A long helical surface that mixes greasy side chains with charged ones poses a chemical problem: a binder must cover the hydrocarbon while leaving the charges either paired or in water. The target here is such a surface, on a DUF4398 domain-containing protein from Acinetobacter dispersus.

Target sequence: MEFQVKKAVILTLIFFLIGCHNSELKRLNNDLKNLEQKEQELAKEAEKAVENCDNAVQKFKDEEKQNKDNAQEFAKAAAEICQSSVDYKEKQLEVAEKILLVQVEIIAEESKGK

Starting minibinder, 87 residues: MRRRLRRIIRRKVRRRFAPIEEALDALEEEVEGLGGRRRRRIRRKIRRVRRRLRRVMEEYVDLNMQVFDLLKKSGDPSAVIEFISSL

Backbone model:
Amino acid sequence: MEFQVKKAVILTLIFFLIGCHNSELKRLNNDLKNLEQKEQELAKEAEKAVENCDNAVQKFKDEEKQNKDNAQEFAKAAAEICQSSVDYKEKQLEVAEKILLVQVEIIAEESKGK
Amino acid sequence: MRRRLRRIIRRKVRRRFAPIEEALDALEEEVEGLGGRRRRRIRRKIRRVRRRLRRVMEEYVDLNMQVFDLLKKSGDPSAVIEFISSL
Repeated sequence: MEFQVKKAVILTLIFFLIGCHNSELKRLNNDLKNLEQKEQELAKEAEKAVENCDNAVQKFKDEEKQNKDNAQEFAKAAAEICQSSVDYKEKQLEVAEKILLVQVEIIAEESKGK
Repeated sequence: MRRRLRRIIRRKVRRRFAPIEEALDALEEEVEGLGGRRRRRIRRKIRRVRRRLRRVMEEYVDLNMQVFDLLKKSGDPSAVIEFISSL
């Protein structure tokens, strides 16, 4: 079945692609570069979302100390703002998954050749 | 409950990346047959990839726990239940 088939397929490709080594590494490194640029763009948005989340949490904490009757509304607002940072992190996970796969392929190519 | 929720979130994200961790394990075994300097260099790259993966997963878990904590303090029990159900 598909127990270790993914691992076997990856290893088989490693052995048979030695002849195209330099061309394949160049392609993989270019793919990685493009994916890392996309990740950097997402990271900027995610950092902004995290900063907004941190600010909203601080406003909630300050309100909790001063006027606990309003604190629940501030907690709700902060949860909505911080959910945005979770959503951006999920997008980062999608790009990170692609990056990690390419990095695995690059390492596999490097272990075949010099 | 908070600790259990954290474990549930961590398990789900680990399951998502399990094929990549398996591929890294297979590479690590294949690298054992290489020369010492080359083996060491490639192992270092594998470890770097694993650290990147683990960091991204833990950041995701931490952000989710922060949202959960805030929802509890919002006084809206249905929002908490909906959040847990969506995981």

The first two helices of the binder lie along the target. All structures and binding outcomes are computational predictions, and none has been measured. Each variant is made from, and compared with, the template, meaning the best design so far. Changes are always in the binder.

Problem. Is R38Y/E59I/L63M predicted to be a help, a hindrance or neither for binding?

Solution. Neither, really. In the second helix, Y38 keeps the hydrogen bond to the target's E110 backbone but loses those to S111 and G113, and leans on K114. I59 gives up a salt bridge to target K89, while M63 adds contact with target V86. Gains and losses may cancel.

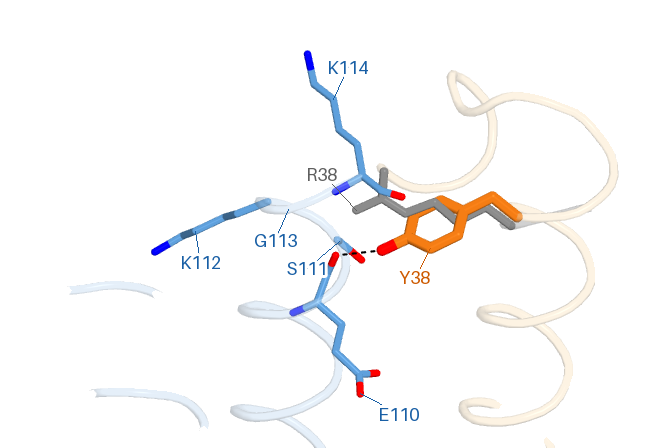
R38Y near target E110, S111, G113 and K114, with the old side chain gray, the new one orange and target residues blue. Here and below, any dashes link polar atoms that lie close in one sampled model; the discussion ignores those that don't recur across predictions.

Problem. Would A23G be a gain or a loss?

Solution. Neither one, by prediction. This first-helix alanine only grazes target V104, so removing its methyl group probably sacrifices little.

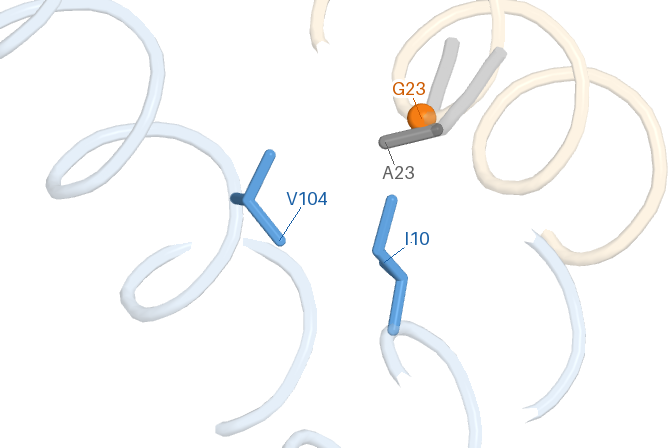
A23G with target I10 and V104.

Problem. Which label fits R10E/K45L/K73A: beneficial, detrimental or neutral?

Solution. Neutral, as modelled. Position 10 has no lasting contact with either charge. L45 still rests on target I107, and A73 on target F60. The lost salt bridge from K45 to target E110 appears dispensable, perhaps because water competes well for exposed charges.

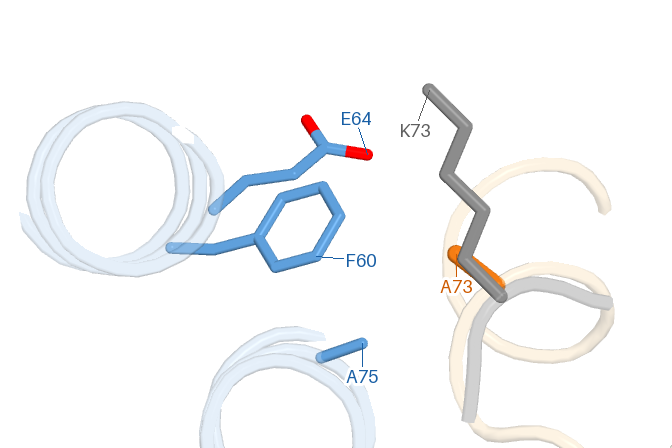
K73A with target F60, E64 and A75.

Problem. Might A26G/I42L/N64M be expected to bind more poorly?

Solution. No; it should bind better, and it becomes the template. Position 26 stays off the interface. L42 extends the old contact with target S111 to E110, and M64 replaces a polar amide against target V86, a plausibly better match for valine. Binder R52 and L63 also gain contacts with target I99 and V86, respectively. No single change can be credited.

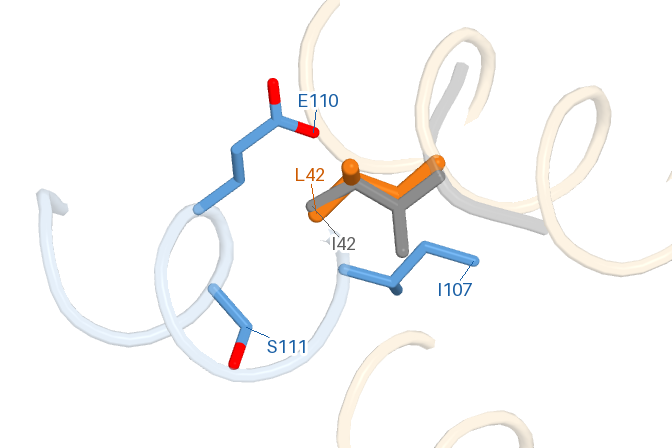
I42L with target I107, E110 and S111.

Problem. What's the verdict on V56T/K73P/S74H?

Solution. Unfavourable, with weaker predicted binding and a different pose. T56 keeps target L93 but loses A96. P73 abandons target F60 and a salt bridge to E64, although H74 leaves target A75 and K76 to reach both. Proline lacks a backbone NH and may disturb the end of the second helix.

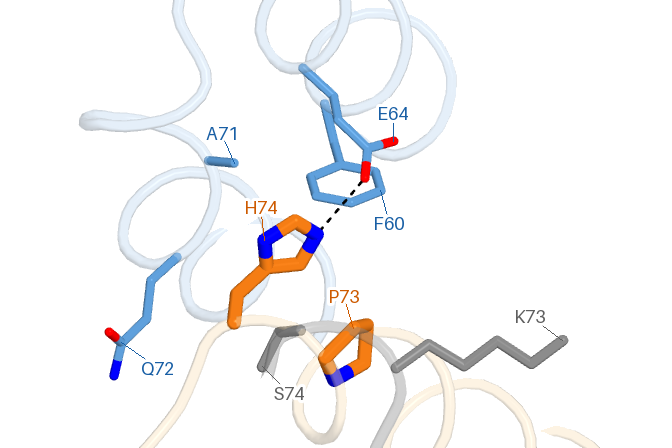
S74H and K73P with target F60, E64, A71 and Q72, the old binder laid onto the variant's pose.

Problem. Is I20V an improvement over the template?

Solution. Yes, a predicted improvement, and it is carried forward. One carbon shorter, V20 still touches target L100 and L101 but no longer E97. Binder L42 gains target I107 and R52 hydrogen-bonds to target Q103, while a few contacts lapse, including binder R16's salt bridge to E97. The smaller side chain may let the helices settle together more comfortably.

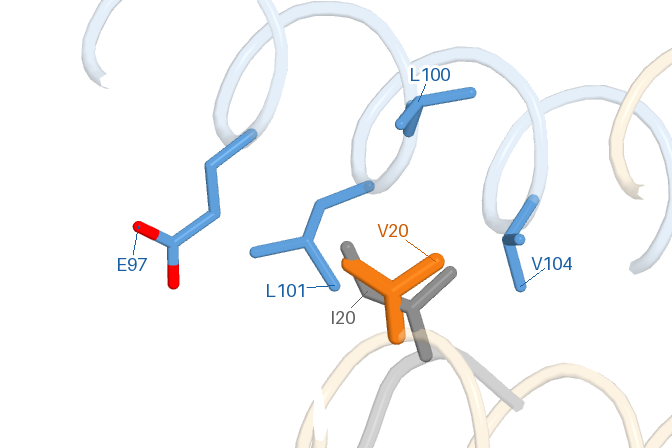
I20V with target E97, L100, L101 and V104.

Problem. Does L34F/L70Y/K73R help binding, hinder it or do neither?

Solution. A large predicted hindrance. The complex cannot be modelled with confidence, so the new contacts are unknown. In the template, L34 touches target S111, K73 meets target F60 and E64, and L70 sits among target V57, A78, A79 and C82. Tyrosine may be too bulky for that patch, but this is conjecture.

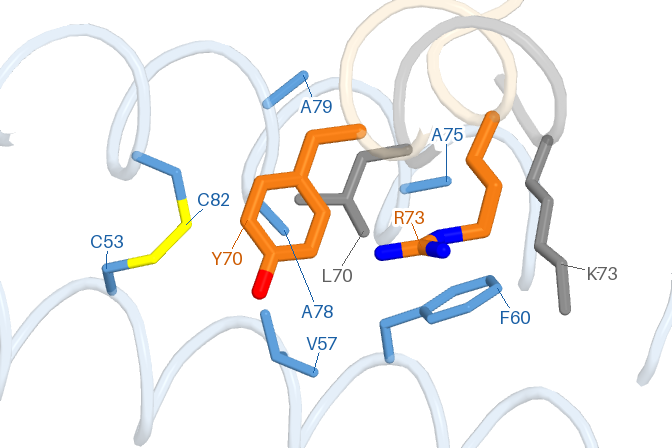
L70Y and K73R laid onto the template's pose, with target C53, V57, F60, A78 and C82.

Problem. Would A23M be a gain or a loss?

Solution. A loss, by prediction. Methionine presses on target V104, which alanine only brushes, and binder R16 regains its bridge to target E97, but binder L42 loses target I107. Since glycine is tolerated here, the likely problem is bulk wedging the helices apart. More contact at one position need not mean a better fit overall.

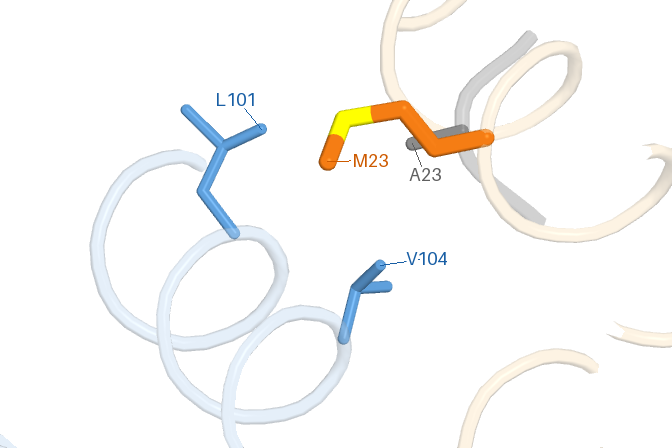
A23M with target L101 and V104.

Problem. Is R41E/V49L/L70V best labelled beneficial, detrimental or neutral?

Solution. Neutral, in the prediction. E41 loses only a faint contact with target E110. L49 spreads from target Q103 onto L100, V104 and I107, while V70 keeps target V57, A78 and A79 but lets go of C82. Both positions stay nonpolar, and contacts seem merely redistributed.

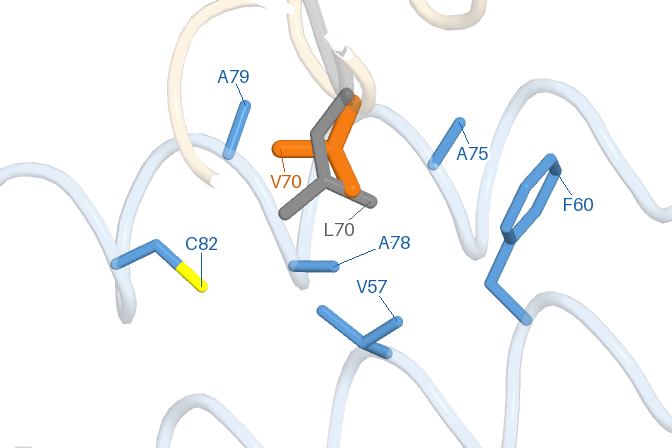
L70V with target V57, A78, A79 and C82.

Problem. Might A23T/E59Q/L70K be expected to bind more poorly?

Solution. Yes, far poorer binding is expected, and the pose moves. T23 still skims target V104, and Q59 loses the bridge to target K89. K70 leaves the nonpolar patch for target C53 and a salt bridge with D54, while distant contacts with target L100, V104 and I107 are lost. The new charge is a plausible culprit, since the same patch accepts valine.

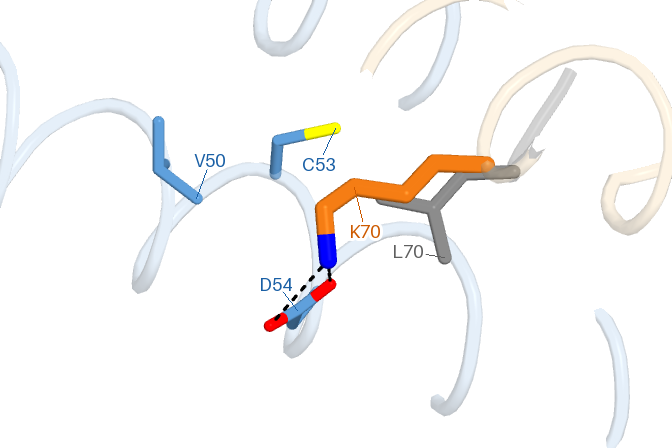
L70K with target V50, C53 and D54, the old binder laid onto the variant's pose.

Problem. What's the verdict on V13I/F17Y/R38S?

Solution. Unfavourable: modelled binding weakens. I13 loses a light touch on target L93, and S38 hydrogen-bonds to the target's K114 backbone. Where F17 covers target L93, E97 and L100, Y17 keeps only E97, with a hydrogen bond. Its hydroxyl may draw the ring off the leucines, and binder V20 and L27 lose nonpolar contacts too.

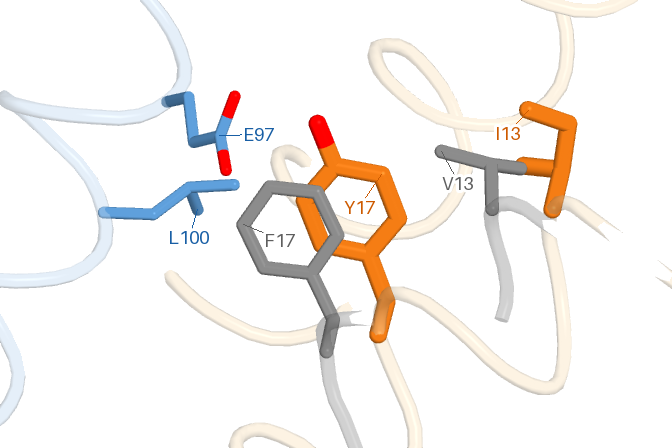
F17Y and V13I with target E97 and L100, the old binder laid onto the variant's pose.

Problem. Does R16W/R38Q/S74Q improve on the template?

Solution. No, it's a large predicted step backward. W16 trades a salt bridge with target E94 for contact across E90, L93 and E94 and a hydrogen bond to E97. Q38 bonds to the target's E110 backbone, and Q74 keeps target A75 and K76. The pose shifts and the second helix loses contacts, perhaps to accommodate tryptophan, but the local contacts do not explain so large a fall.

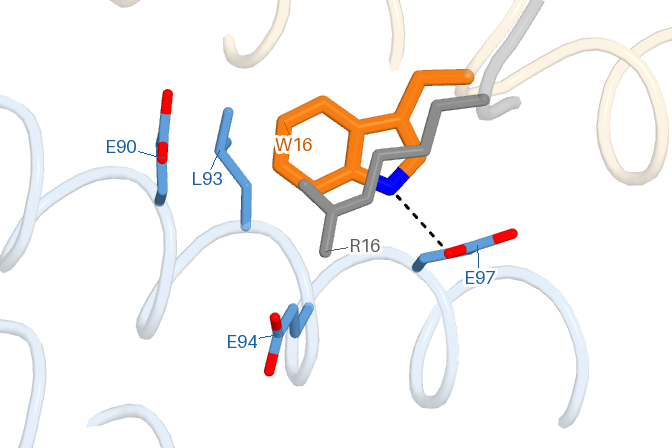
R16W with target E90, L93, E94 and E97.

Problem. Is F17L/L27D/L42I a help, a hindrance or neither?

Solution. A predicted hindrance. L17 retains only target E97, and I42 merely brushes target I107 and S111. D27 loses target A108 and puts a carboxylate against V104 and I107. Shielding a charge from water without a partner is costly, which makes L27D a reasonable suspect.

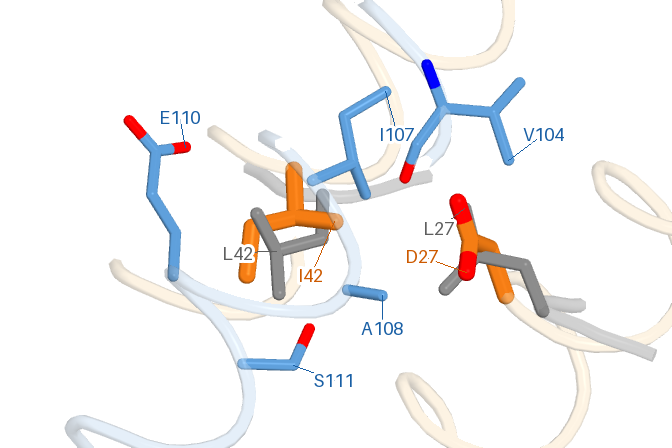
L27D and L42I with target V104, I107, A108, E110 and S111.

Problem. Would K45L/R52V/L63D be a gain or a loss?

Solution. A loss, as computed. L45 touches target F15 and I107 but cannot pair with E110. V52 finds target L11, giving up arginine's bridge to E36, hydrogen bond to Q103 and contact with L100. D63 swaps target S85 and V86 for a bridge to K89. K45L has already appeared in a neutral variant, so the other two changes are likelier causes.

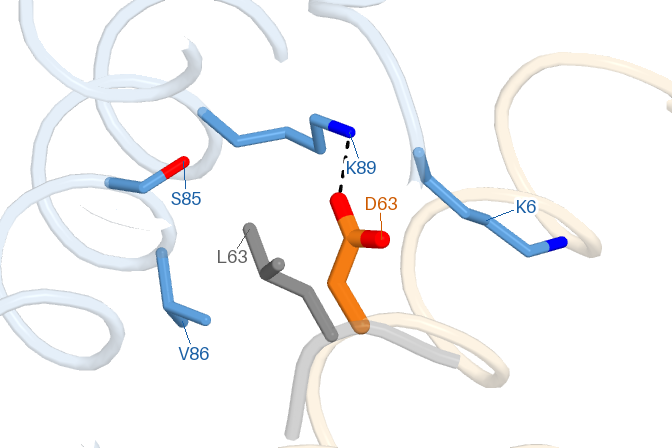
L63D with target K6, S85, V86 and K89.

Problem. Which label suits F17L/S74M/D76E: beneficial, detrimental or neutral?

Solution. Beneficial, by prediction, and this becomes the template. L17 keeps target L93 and E97 but loses L100. M74 moves from target A75 and K76 to V57, F60 and A75, and E76 in the following loop reaches target F60, despite the like charge of nearby E64. Covering this nonpolar surface may drive the gain, though no change is isolated. F17L has now appeared in both a weaker and a stronger prediction, so its own effect is unresolved.

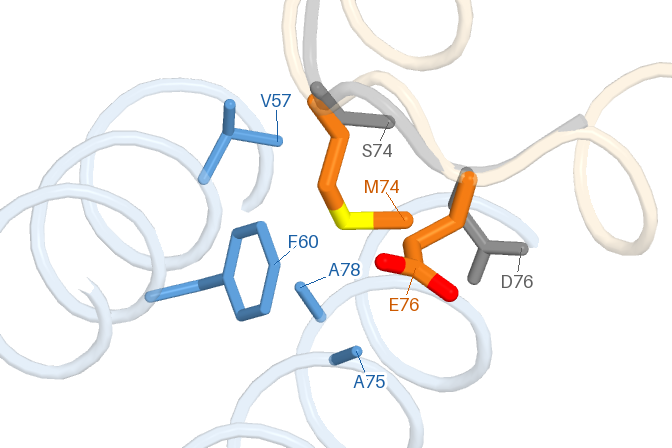
S74M and D76E with target V57, F60, A75 and A78, the old binder laid onto the variant's pose.

Problem. Might A18R/L34F/E82R be expected to bind more poorly?

Solution. No; binding should be similar. R18 stays clear of the target, R82 on the third helix only grazes target A79, and F34 in the loop touches target S111 as leucine does. Binder L42 loses target I107 and E110 without evident cost. This makes L34F a less likely cause of the large drop with L34F/L70Y/K73R.

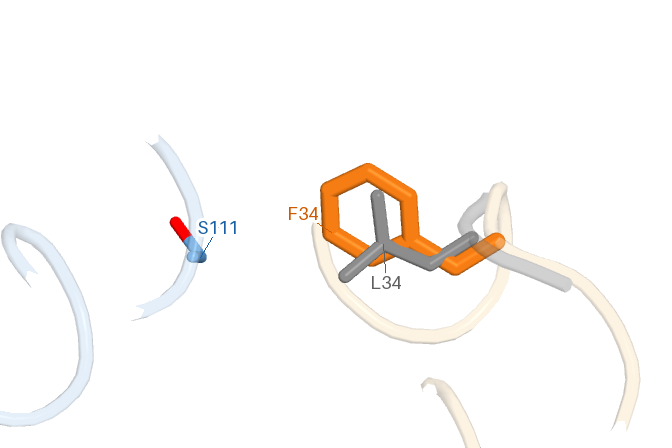
L34F with target S111.

Problem. What's the verdict on V20L/R38H/Y60H?

Solution. Unfavourable, with weaker binding expected. L20 touches the same target leucines as valine. H38 replaces hydrogen bonds to the backbone of target S111, G113 and K114 with one to E110. H60 keeps target L93 but leaves K89 and E90, bonding to E97 instead. Lost tyrosine coverage or renewed bulk at position 20 could each be responsible.

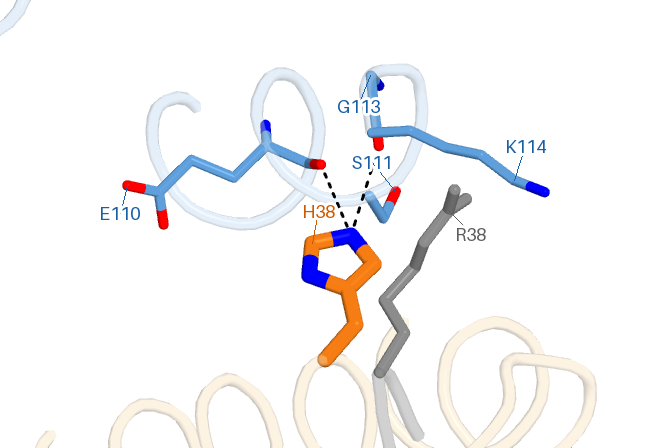
R38H with target E110, S111, G113 and K114.

Problem. Is K12Q/P19G/L24R an improvement over the template?

Solution. No, it's a long step backward in predicted binding, with a shifted pose. None of the new residues holds a lasting contact. Q12 loses a bridge to target E90, G19 loses light contact with target E97 and L101, and R24 leaves target V104. Arginine probably prefers water to that valine, and glycine may loosen the helix.

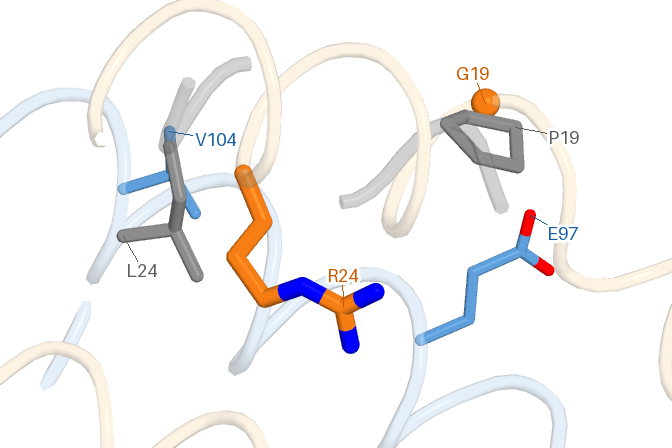
L24R and P19G with target E97 and V104.

The best design overall carries F17L/I20V/A26G/I42L/N64M/S74M/D76E. It is predicted to bind far better than the start, with a confidently modelled interface.

Final sequence: MRRRLRRIIRRKVRRRLAPVEEALDGLEEEVEGLGGRRRRRLRRKIRRVRRRLRRVMEEYVDLMMQVFDLLKKMGEPSAVIEFISSL

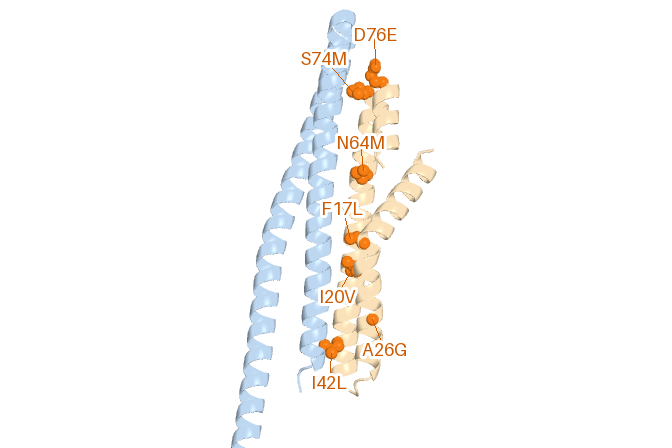
The final complex, with the target pale blue, the binder pale orange and side chains that differ from the start as orange spheres.

The predictions favour nonpolar cover along the target's L93, L100, L101, V104 and I107, supplied by binder positions 17, 20, 24, 27, 42, 46 and 53. Size matters: valine beats isoleucine at 20, and alanine beats methionine at 23, the clearest lessons because each comes from a single change. Farther along, the favoured design uses leucine at 63, 70 and 71, methionine at 64 against target V86, and methionine at 74 against target V57, F60 and A75.

Among the binder's polar residues, the predictions support keeping R52 for target E36 and Q103, and Y60 for target K89, E90 and L93. The salt bridges from binder positions 45 and 59 seem optional. Variants with a charge at 24, 27, 63 or 70, tyrosine at 17 or 70, tryptophan at 16 or proline at 73 all fare worse. Each carries other changes too, so these are provisional things to avoid, but they suggest that a new salt bridge or hydrogen bond seldom repays lost nonpolar contact on this target.